# Reading a Charged, Grooved Surface: Mutations on a Three-Helix Face

The target is the UPF0147 protein ENF95_01535, and the binder is a 94-residue minibinder.

Target sequence: MDIETIIQALSQIKDDRTVPKNIRASCEECIKDLQNENEELSVRINACISTLDEVSNDPNIPSYTRTQIWNIVSMLEALQHSS

Starting binder: MRRIRRYLRRLIRRLRRRRRPRRFVRQAITVLEFADEVVAGEEPYLSRESIQNLIQYARRVRDRLRAEADEDEDARELLPFVEYYYRELREIVA

A model of the two together, with the target as the first chain:
């Protein structure tokens, strides 16, 4: 359970053309945030969780994408506590 | 079963009128609505993997509600519903 695994999961959504553009863009933003070494890891994780919680409430999110987002939030929360 | 869905809908409507719900309350509401649809058979095309992602997320929400229930009335009200749907979802994939 590490940042690279989380980035891979986000990339699967970002590159999935059946996923609405705004959701794909939010996943790309999370990847950029997680890769931003100018911020502490906990700050990067919290920013991503906040973004992904909003994405999971998007009325246009496909059901399978919502569960992918929830898997990523689960990984982020686990990473936050394993420091 | 039908009674649980009606009680859940009433609870969610009341909680959605709050102005600034805590993150775990919003997460619980969202997962319960989706879990109810899945248990009711209204998501027939979801893969087993997707349902297992839901189960793992529901477990994390349940654990957070358990930790908050002594101090937070919304957590106390939501917890029995998350416990119920968590068990039902696991039966689907069993």
């Amino acid at each position: 359970m590490d940042i690279e695994t989380i980035i891979q999961a986000l990339s699967q959504i970002k590159d999935d053309r059946t996923v609405p553009k705004n959701i794909r863009a939010s996943c790309e933003e999370c990847i950029k945030d997680l890769q931003n070494e100018n911020e502490e890891l906990s700050v990067r994780i919290n920013a991503c969780i906040s973004t992904l919680d909003e994405v999971s409430n998007d009325p246009n999110i496909p059901s399978y994408t919502r569960t992918q987002i929830w898997n990523i939030v689960s990984m982020l929360e686990a990473l936050q506590h394993s420091s | 079963m039908r009674r649980i869905r009606r009680y859940l809908r009433r609870l969610i409507r009341r909680l959605r009128r709050r102005r600034r719900p805590r993150r775990f309350v919003r997460q619980a509401i969202t997962v319960l609505e989706f879990a109810d649809e899945v248990v009711a058979g209204e998501e027939p095309y979801l893969s087993r993997e997707s349902i297992q992602n839901l189960i793992q997320y529901a477990r994390r929400v349940r654990d957070r509600l358990r930790a908050e229930a002594d101090e937070d009335e919304d957590a106390r009200e939501l917890l029995p519903f998350v416990e119920y749907y968590y068990r039902e979802l696991r039966e689907i994939v069993a």

The site poses a mixed chemical problem. The target's helices offer acids (D53, E54, E77), small polar residues (S50, N57, S63, T67, S74) and a nonpolar patch around W70 and V73. A binder must answer charge with charge while still covering the greasy patch. The starting binder does this mainly with helix 2, helix 3 and the loop between them.

All structures here are modelled, and whether a mutation raises, lowers or preserves binding was likewise judged by computation, not measured. Each design is compared with the template, the best design so far.

## R23→Y, T30→I, F34→L

Problem: All three binder residues sit on helix 2. R23 touches target I49, hydrogen-bonds to S50 and forms a salt bridge with D53. T30 hydrogen-bonds to N57 and touches W70. F34 lies against S63, R66, T67 and W70. What happens when all three change?

Solution: The design ranks far lower, and the template stays. The model settles on no reliable pose, so new contacts can't be read. One likely factor is that tyrosine has no positive charge to offer D53, but the three mutations can't be separated.

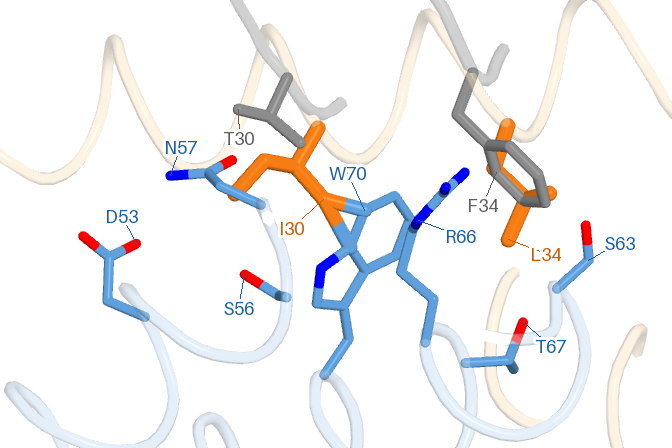
Close-up of F34→L and T30→I near target D53, S56, N57, S63, R66, T67 and W70; old side chains are gray, new ones orange and target residues blue. Here and below, any dashes link polar atoms that lie close in one sampled model; the description keeps to bonds found in a majority of the models.

## Q27→I, D70→A

Problem: On helix 2, binder Q27 hydrogen-bonds to target D53 and rests against it. D70, in a loop, has no steady target contact. Can a nonpolar side chain replace Q27?

Solution: Computed binding goes down sharply, no trustworthy pose emerges, and the template is kept. Isoleucine can't hydrogen-bond to D53, but that seems a thin explanation for so large a drop. The contacts don't settle it.

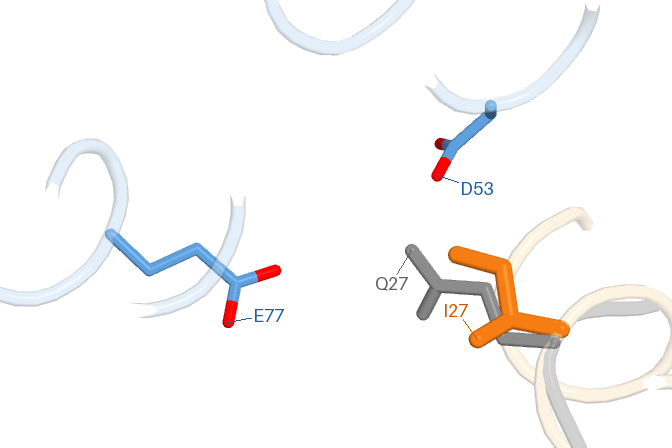
Close-up of Q27→I, laid onto the earlier design's pose, with target D53 and E77.

## S50→D, R60→I

Problem: Both binder residues are on helix 3. S50 hydrogen-bonds to target T67 and touches it. R60 lies on S74 and E77 and forms a salt bridge with E77. Does trading that charge for a nonpolar side chain cost anything?

Solution: This design ranks higher and becomes the template, carrying both mutations. D50 keeps its hydrogen bond to T67 and also reaches target Y64. I60 still covers S74 and E77 without the salt bridge. Nearby, R26 picks up a salt bridge with D53 as R23 loses its own. Perhaps nonpolar contact at position 60 makes up for the lost charge pair, though the two mutations came together.

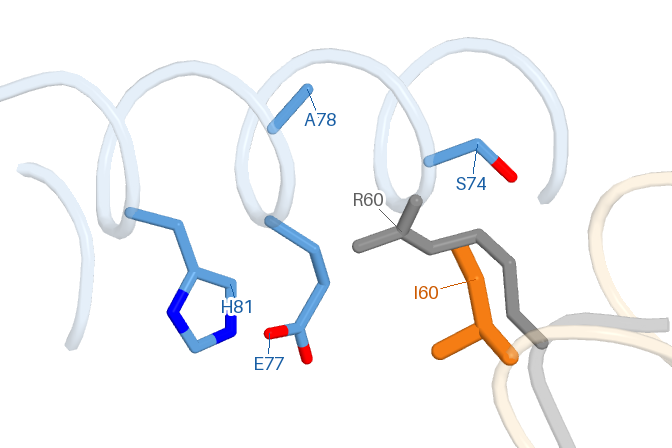
Close-up of R60→I with target S74, E77, A78 and H81.

## V31→L, N53→A, R90→E

Problem: Binder V31 (helix 2) touches target W70, and N53 (helix 3) touches T67 and N71. R90 (helix 4) has no steady contact. What do a longer nonpolar residue, a smaller one and a reversed charge do together?

Solution: A predicted gain: all three mutations join the template. Yet the contacts look thinner. L31 only grazes W70, A53 keeps T67 but not N71, and E90 still meets nothing. R23 touches I49 again, while R26 loses its salt bridge with D53. These contacts don't explain the improvement.

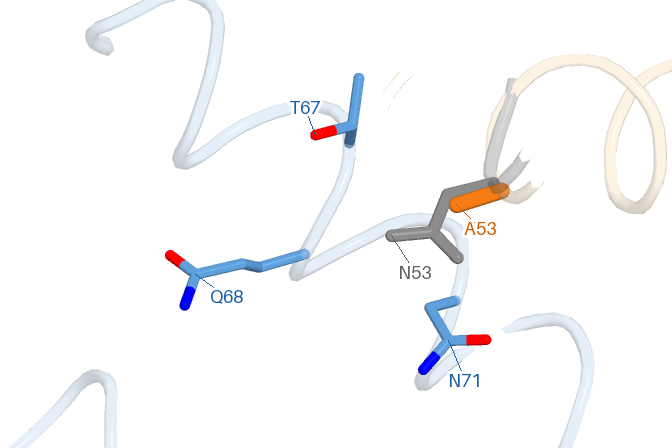
Close-up of N53→A with target T67, Q68 and N71.

## F34→W, A53→S, L54→H, Y57→N

Problem: Binder F34 covers target S63, R66, T67 and W70. On helix 3, A53 touches T67, L54 touches W70, and Y57 lies on W70 and V73. Will this patch accept a larger ring at 34 alongside more polar residues on helix 3?

Solution: The design falls far below the template, which stays, and its pose is too uncertain to read. Asparagine lacks the aromatic ring that Y57 lays on W70 and V73, a plausible part of the loss. With four mutations at once, no single one can be blamed.

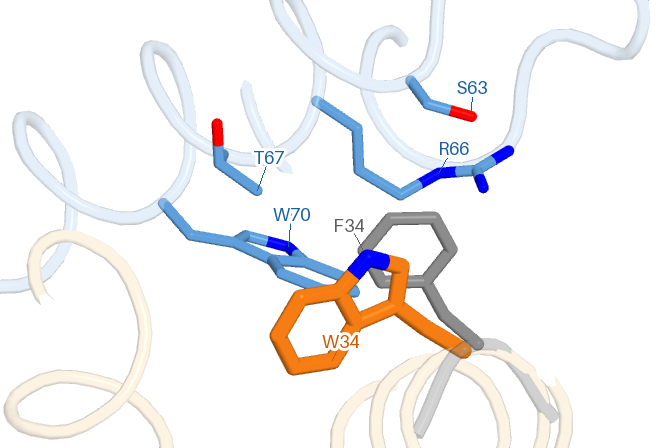
Close-up of F34→W, laid onto the earlier design's pose, with target S63, R66, T67 and W70.

## R23→Y, E43→K, L46→F, Y57→R

Problem: Binder R23 touches target I49 and pairs with D53. In the loop, E43 hydrogen-bonds to S63 and L46 rests on it. Y57 covers W70 and V73. Can aromatic and charged side chains be redistributed this way?

Solution: Computed binding drops heavily, and the template is unchanged. No dependable pose is found. Tyrosine again removes the positive charge facing D53, which may contribute, but the effects of the four mutations are mixed.

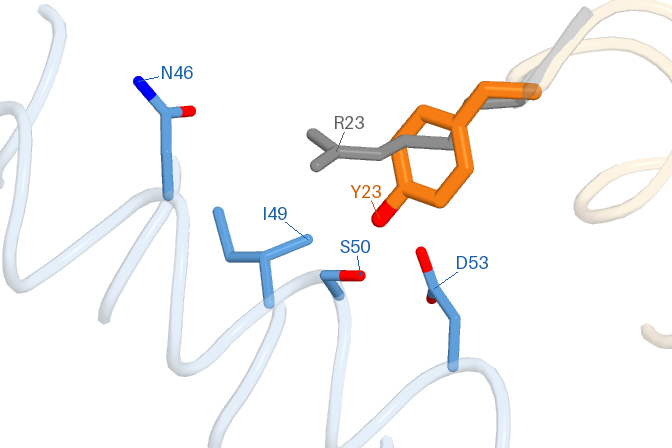
Close-up of R23→Y, laid onto the earlier design's pose, with target N46, I49, S50 and D53.

## Q27→I, L54→T, Q56→D, D63→R

Problem: Q27→I returns in new company. Binder Q27 hydrogen-bonds to target D53, L54 touches W70, Q56 grazes S74, and D63 has no steady contact. The last three are on helix 3. What does this combination do?

Solution: It ranks higher, and the template takes on all four mutations. I27 still rests on D53, T54 still touches W70, and D56 still grazes S74. R63 forms a new salt bridge with E77. R23 shifts from I49 toward S50 and E54, hydrogen-bonding to the backbone of S50, while T30 leaves W70. Placing a positive charge near E77 likely helps, though the gain belongs to the set.

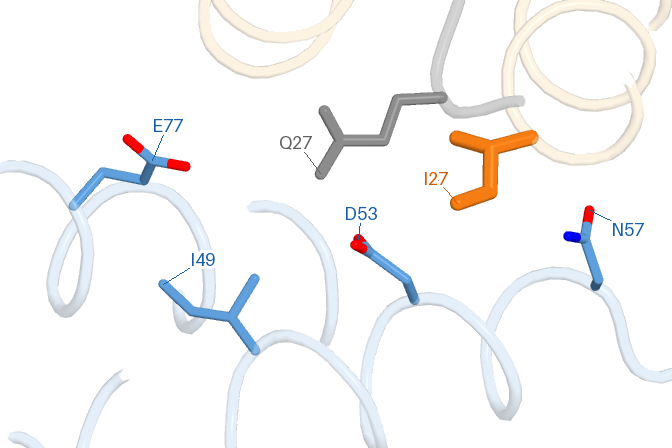
Close-up of Q27→I with target I49, D53, N57 and E77.

## R16→K, E49→Q

Problem: Binder R16 (helix 1) and E49 (helix 3) have no steady target contact. Does changing them matter?

Solution: The ranking is about level, and the template stays. Neither K16 nor Q49 gains a steady contact, which fits the flat result.

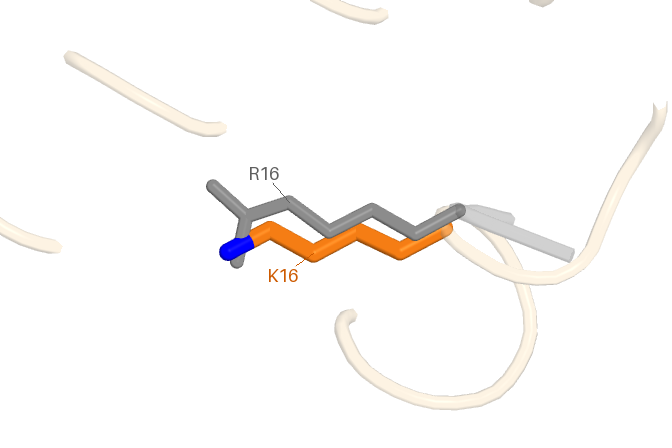
Close-up of R16→K, with no target residue close enough to be drawn.

## F34→E, E43→N, R63→H, R64→N

Problem: Binder F34 covers target S63, R66, T67 and W70, and E43 hydrogen-bonds to S63. On helix 3, R63 pairs with E77, and R64 pairs with D53 and E77. What if the ring becomes an acid and both arginines go?

Solution: A large predicted loss; the template holds. The pose can't be trusted, so no new contacts are described. Glutamate replaces a nonpolar ring with a negative charge, probably a poor partner for W70, but the other three changes may weigh too.

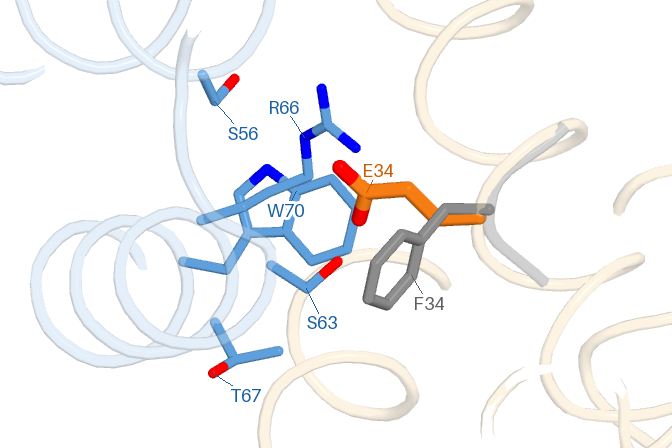
Close-up of F34→E, laid onto the earlier design's pose, with target S56, S63, R66, T67 and W70.

## R26→K, L32→A, D74→S

Problem: Binder R26 (helix 2) now forms a salt bridge with target E54. L32 (helix 2) and D74 (helix 4) have no steady contact. Is lysine an equal stand-in for arginine at 26?

Solution: Computed binding is essentially unchanged, and the template is kept. K26 loses the salt bridge and only brushes N57. That pairing may therefore add little to the prediction.

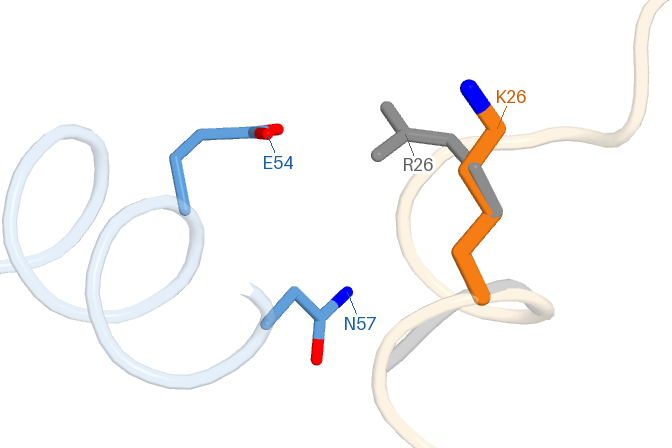
Close-up of R26→K with target E54 and N57.

## R23→P, Y57→R

Problem: Binder R23 hydrogen-bonds to target S50, including its backbone, touches S50 and E54, and pairs with E54. Y57 hydrogen-bonds to D53 and covers W70 and V73. What if both are replaced?

Solution: The design ranks far lower without a convincing pose, and the template remains. Proline has no charge to pair with E54, and arginine has no aromatic ring for W70. Either could matter.

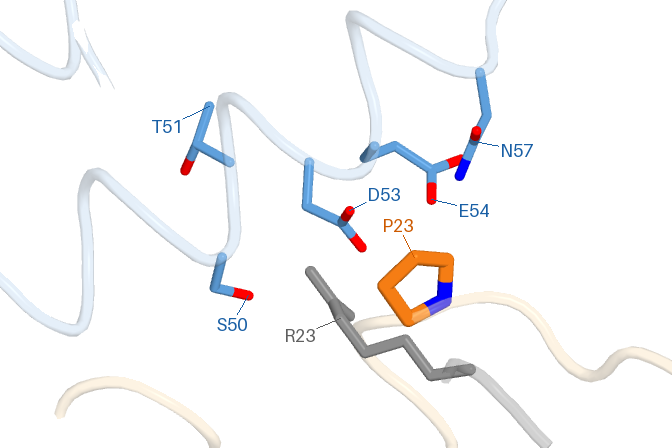
Close-up of R23→P with target S50, T51, D53, E54 and N57.

## R23→K, I27→Y, T30→Q, I60→N

Problem: Binder R23 keeps its contacts with target S50 and E54, I27 rests on D53, T30 hydrogen-bonds to N57 and touches it, and I60 covers V73, S74 and E77. Can more polar side chains do these jobs?

Solution: It ranks lower, though less drastically than some, and is not adopted. K23 barely reaches S50. Y27 touches D53 and E54 and hydrogen-bonds to E54. Q30 touches N57 without the hydrogen bond. N60 hydrogen-bonds to S74 but leaves V73. The new polar contacts apparently don't repay what is lost.

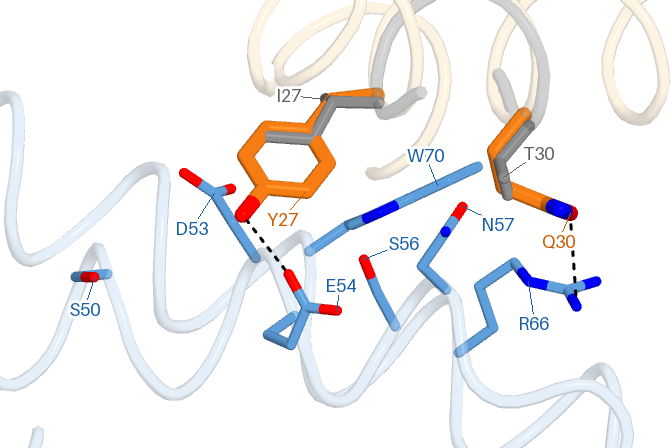
Close-up of T30→Q and I27→Y with target S50, D53, E54, S56, N57, R66 and W70.

## L46→F, A53→P

Problem: Binder L46, in the loop, rests on target S63. A53, on helix 3, touches T67 and N71. Is there room for a larger ring and a rigid proline?

Solution: Computed binding goes down by a wide margin, so the template stands. F46 leaves S63 and just grazes T67, while P53 keeps its contacts. Elsewhere, R23 loses its hydrogen bond to S50, T30 its contact with N57, and F34 its contact with S63. The bulk of phenylalanine may disturb the fit, but proline can't be excluded as the cause.

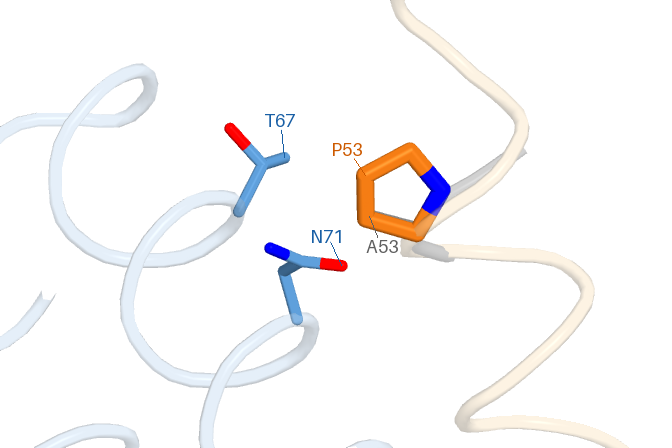
Close-up of A53→P with target T67 and N71.

## L46→Y, I60→S

Problem: Binder L46 again rests on target S63, and I60 covers V73, S74 and E77. Can hydroxyl groups serve at both places?

Solution: Another far lower ranking, with no change to the template. Y46 touches S63 and hydrogen-bonds to it, and S60 hydrogen-bonds to E77 but no longer covers V73 or S74. R23, T30 and F34 lose contacts with E54, N57 and S63 respectively. Serine is probably too small and polar to replace isoleucine beside V73, though Y46 may share the blame.

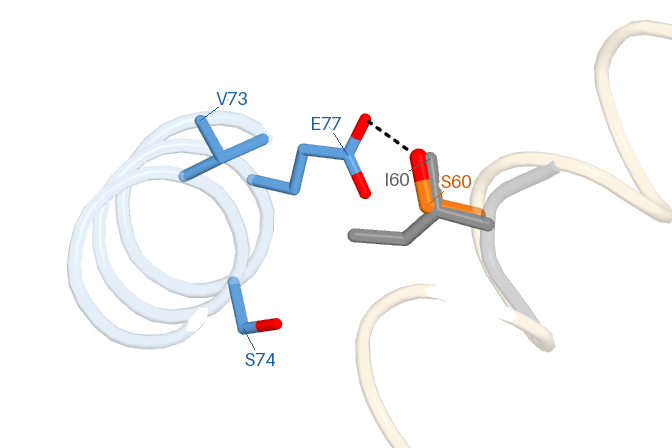
Close-up of I60→S with target V73, S74 and E77.

## R3→P, R26→K, E73→R

Problem: Binder R26 pairs with target E54. R3 (helix 1) and E73 (helix 4) have no steady contact. What happens to R26→K with these new partners?

Solution: The design comes out about even, and the template stays. K26 once more gives up the salt bridge and only skims N57; P3 and R73 meet nothing. This again suggests that the R26 pairing counts for little.

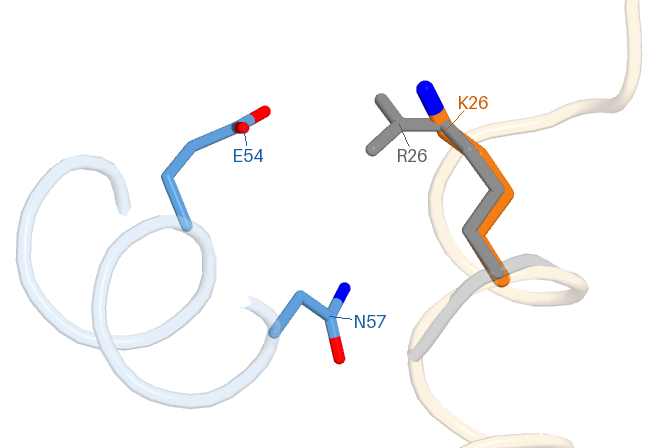
Close-up of R26→K with target E54 and N57.

## R23→Q, R26→M, T30→I, A53→L

Problem: Binder R23 and R26 both pair with target E54, and R23 also holds S50. T30 hydrogen-bonds to N57, and A53 touches T67 and N71. Can uncharged residues take over?

Solution: A steep predicted loss, with no clear pose; the template is retained. Removing both positive charges facing E54 is a reasonable suspect, but I30 and L53 changed as well.

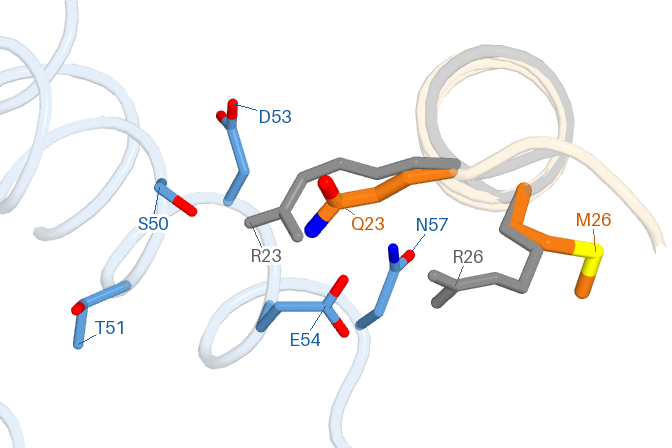
Close-up of R23→Q and R26→M, laid onto the earlier design's pose, with target S50, T51, D53, E54 and N57.

## F34→Y, R63→H, R64→T

Problem: Binder F34 covers target S63, R66, T67 and W70. R63 pairs with E77, and R64 with D53 and E77. Does keeping a ring at 34 offset changes to the arginines?

Solution: The ranking falls far, the pose is unreliable, and the template stays. Threonine carries no charge to meet D53 and E77, which may contribute. The added hydroxyl at 34 can't be judged separately.

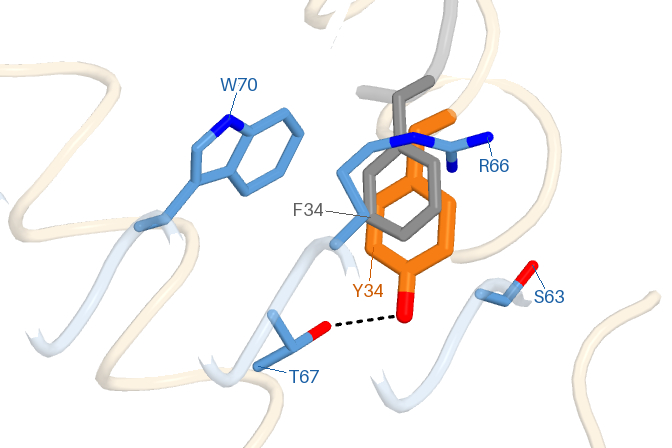
Close-up of F34→Y with target S63, R66, T67 and W70.

## R9→Q, Y45→E

Problem: Binder R9 (helix 1) and Y45 (loop) have no steady target contact. Does their chemistry matter to the prediction?

Solution: Hardly: the design ranks about the same, and the template is unchanged. Q9 and E45 also stay clear of the target.

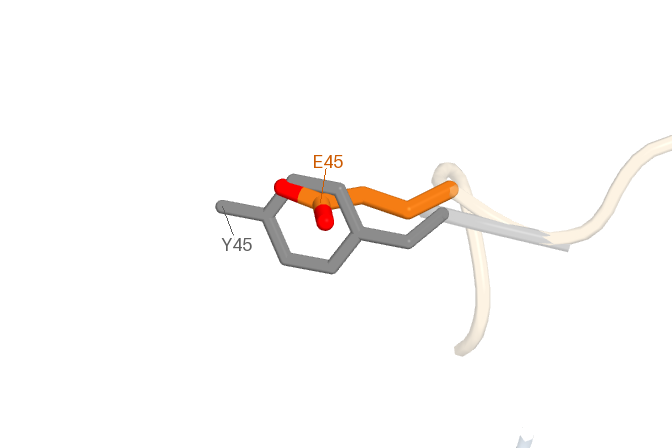
Close-up of Y45→E, with no target residue close enough to be drawn.

## The best design

The best design is the template set by Q27→I, L54→T, Q56→D and D63→R, on top of the two earlier sets of gains. It ranks far higher than the starting binder, with a confident modelled interface.

Final binder: MRRIRRYLRRLIRRLRRRRRPRRFVRIAITLLEFADEVVAGEEPYLSREDIQATIDYARIVRRRLRAEADEDEDARELLPFVEYYYRELEEIVA

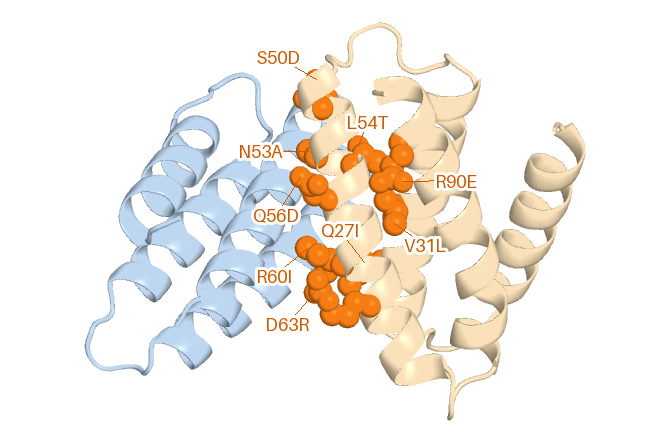
The whole final complex, with the target pale blue, the binder pale orange and side chains that differ from the start shown as orange spheres.

## What this target wants from a binder

The predictions favor a nonpolar, aromatic center with positive charges around it. Binder F34 and Y57 carry the center against target W70, with Y57 also reaching V73. Every replacement tried at either position came in a design that ranked far lower, though always alongside other mutations. Isoleucine at 60 suits the V73, S74 and E77 area better than the polar asparagine or serine designs did.

Around that center, the predictions favor arginine at 23, facing S50 and the nearby acids, and at 63 and 64, facing E77 and D53. Position 26 is more forgiving: lysine there costs nothing noticeable. Small residues suit 30 and 53, leucine suits 46, and glutamate suits 43, though the evidence against their alternatives comes only from combined mutations. Position 27 depends on context, since isoleucine appeared in both a large loss and a gain.

What to avoid, then, is removing the rings over W70, stripping positive charge from the acidic edge, or enlarging residue 46. Most changes away from the interface left the ranking level, so those positions offer room for other design needs.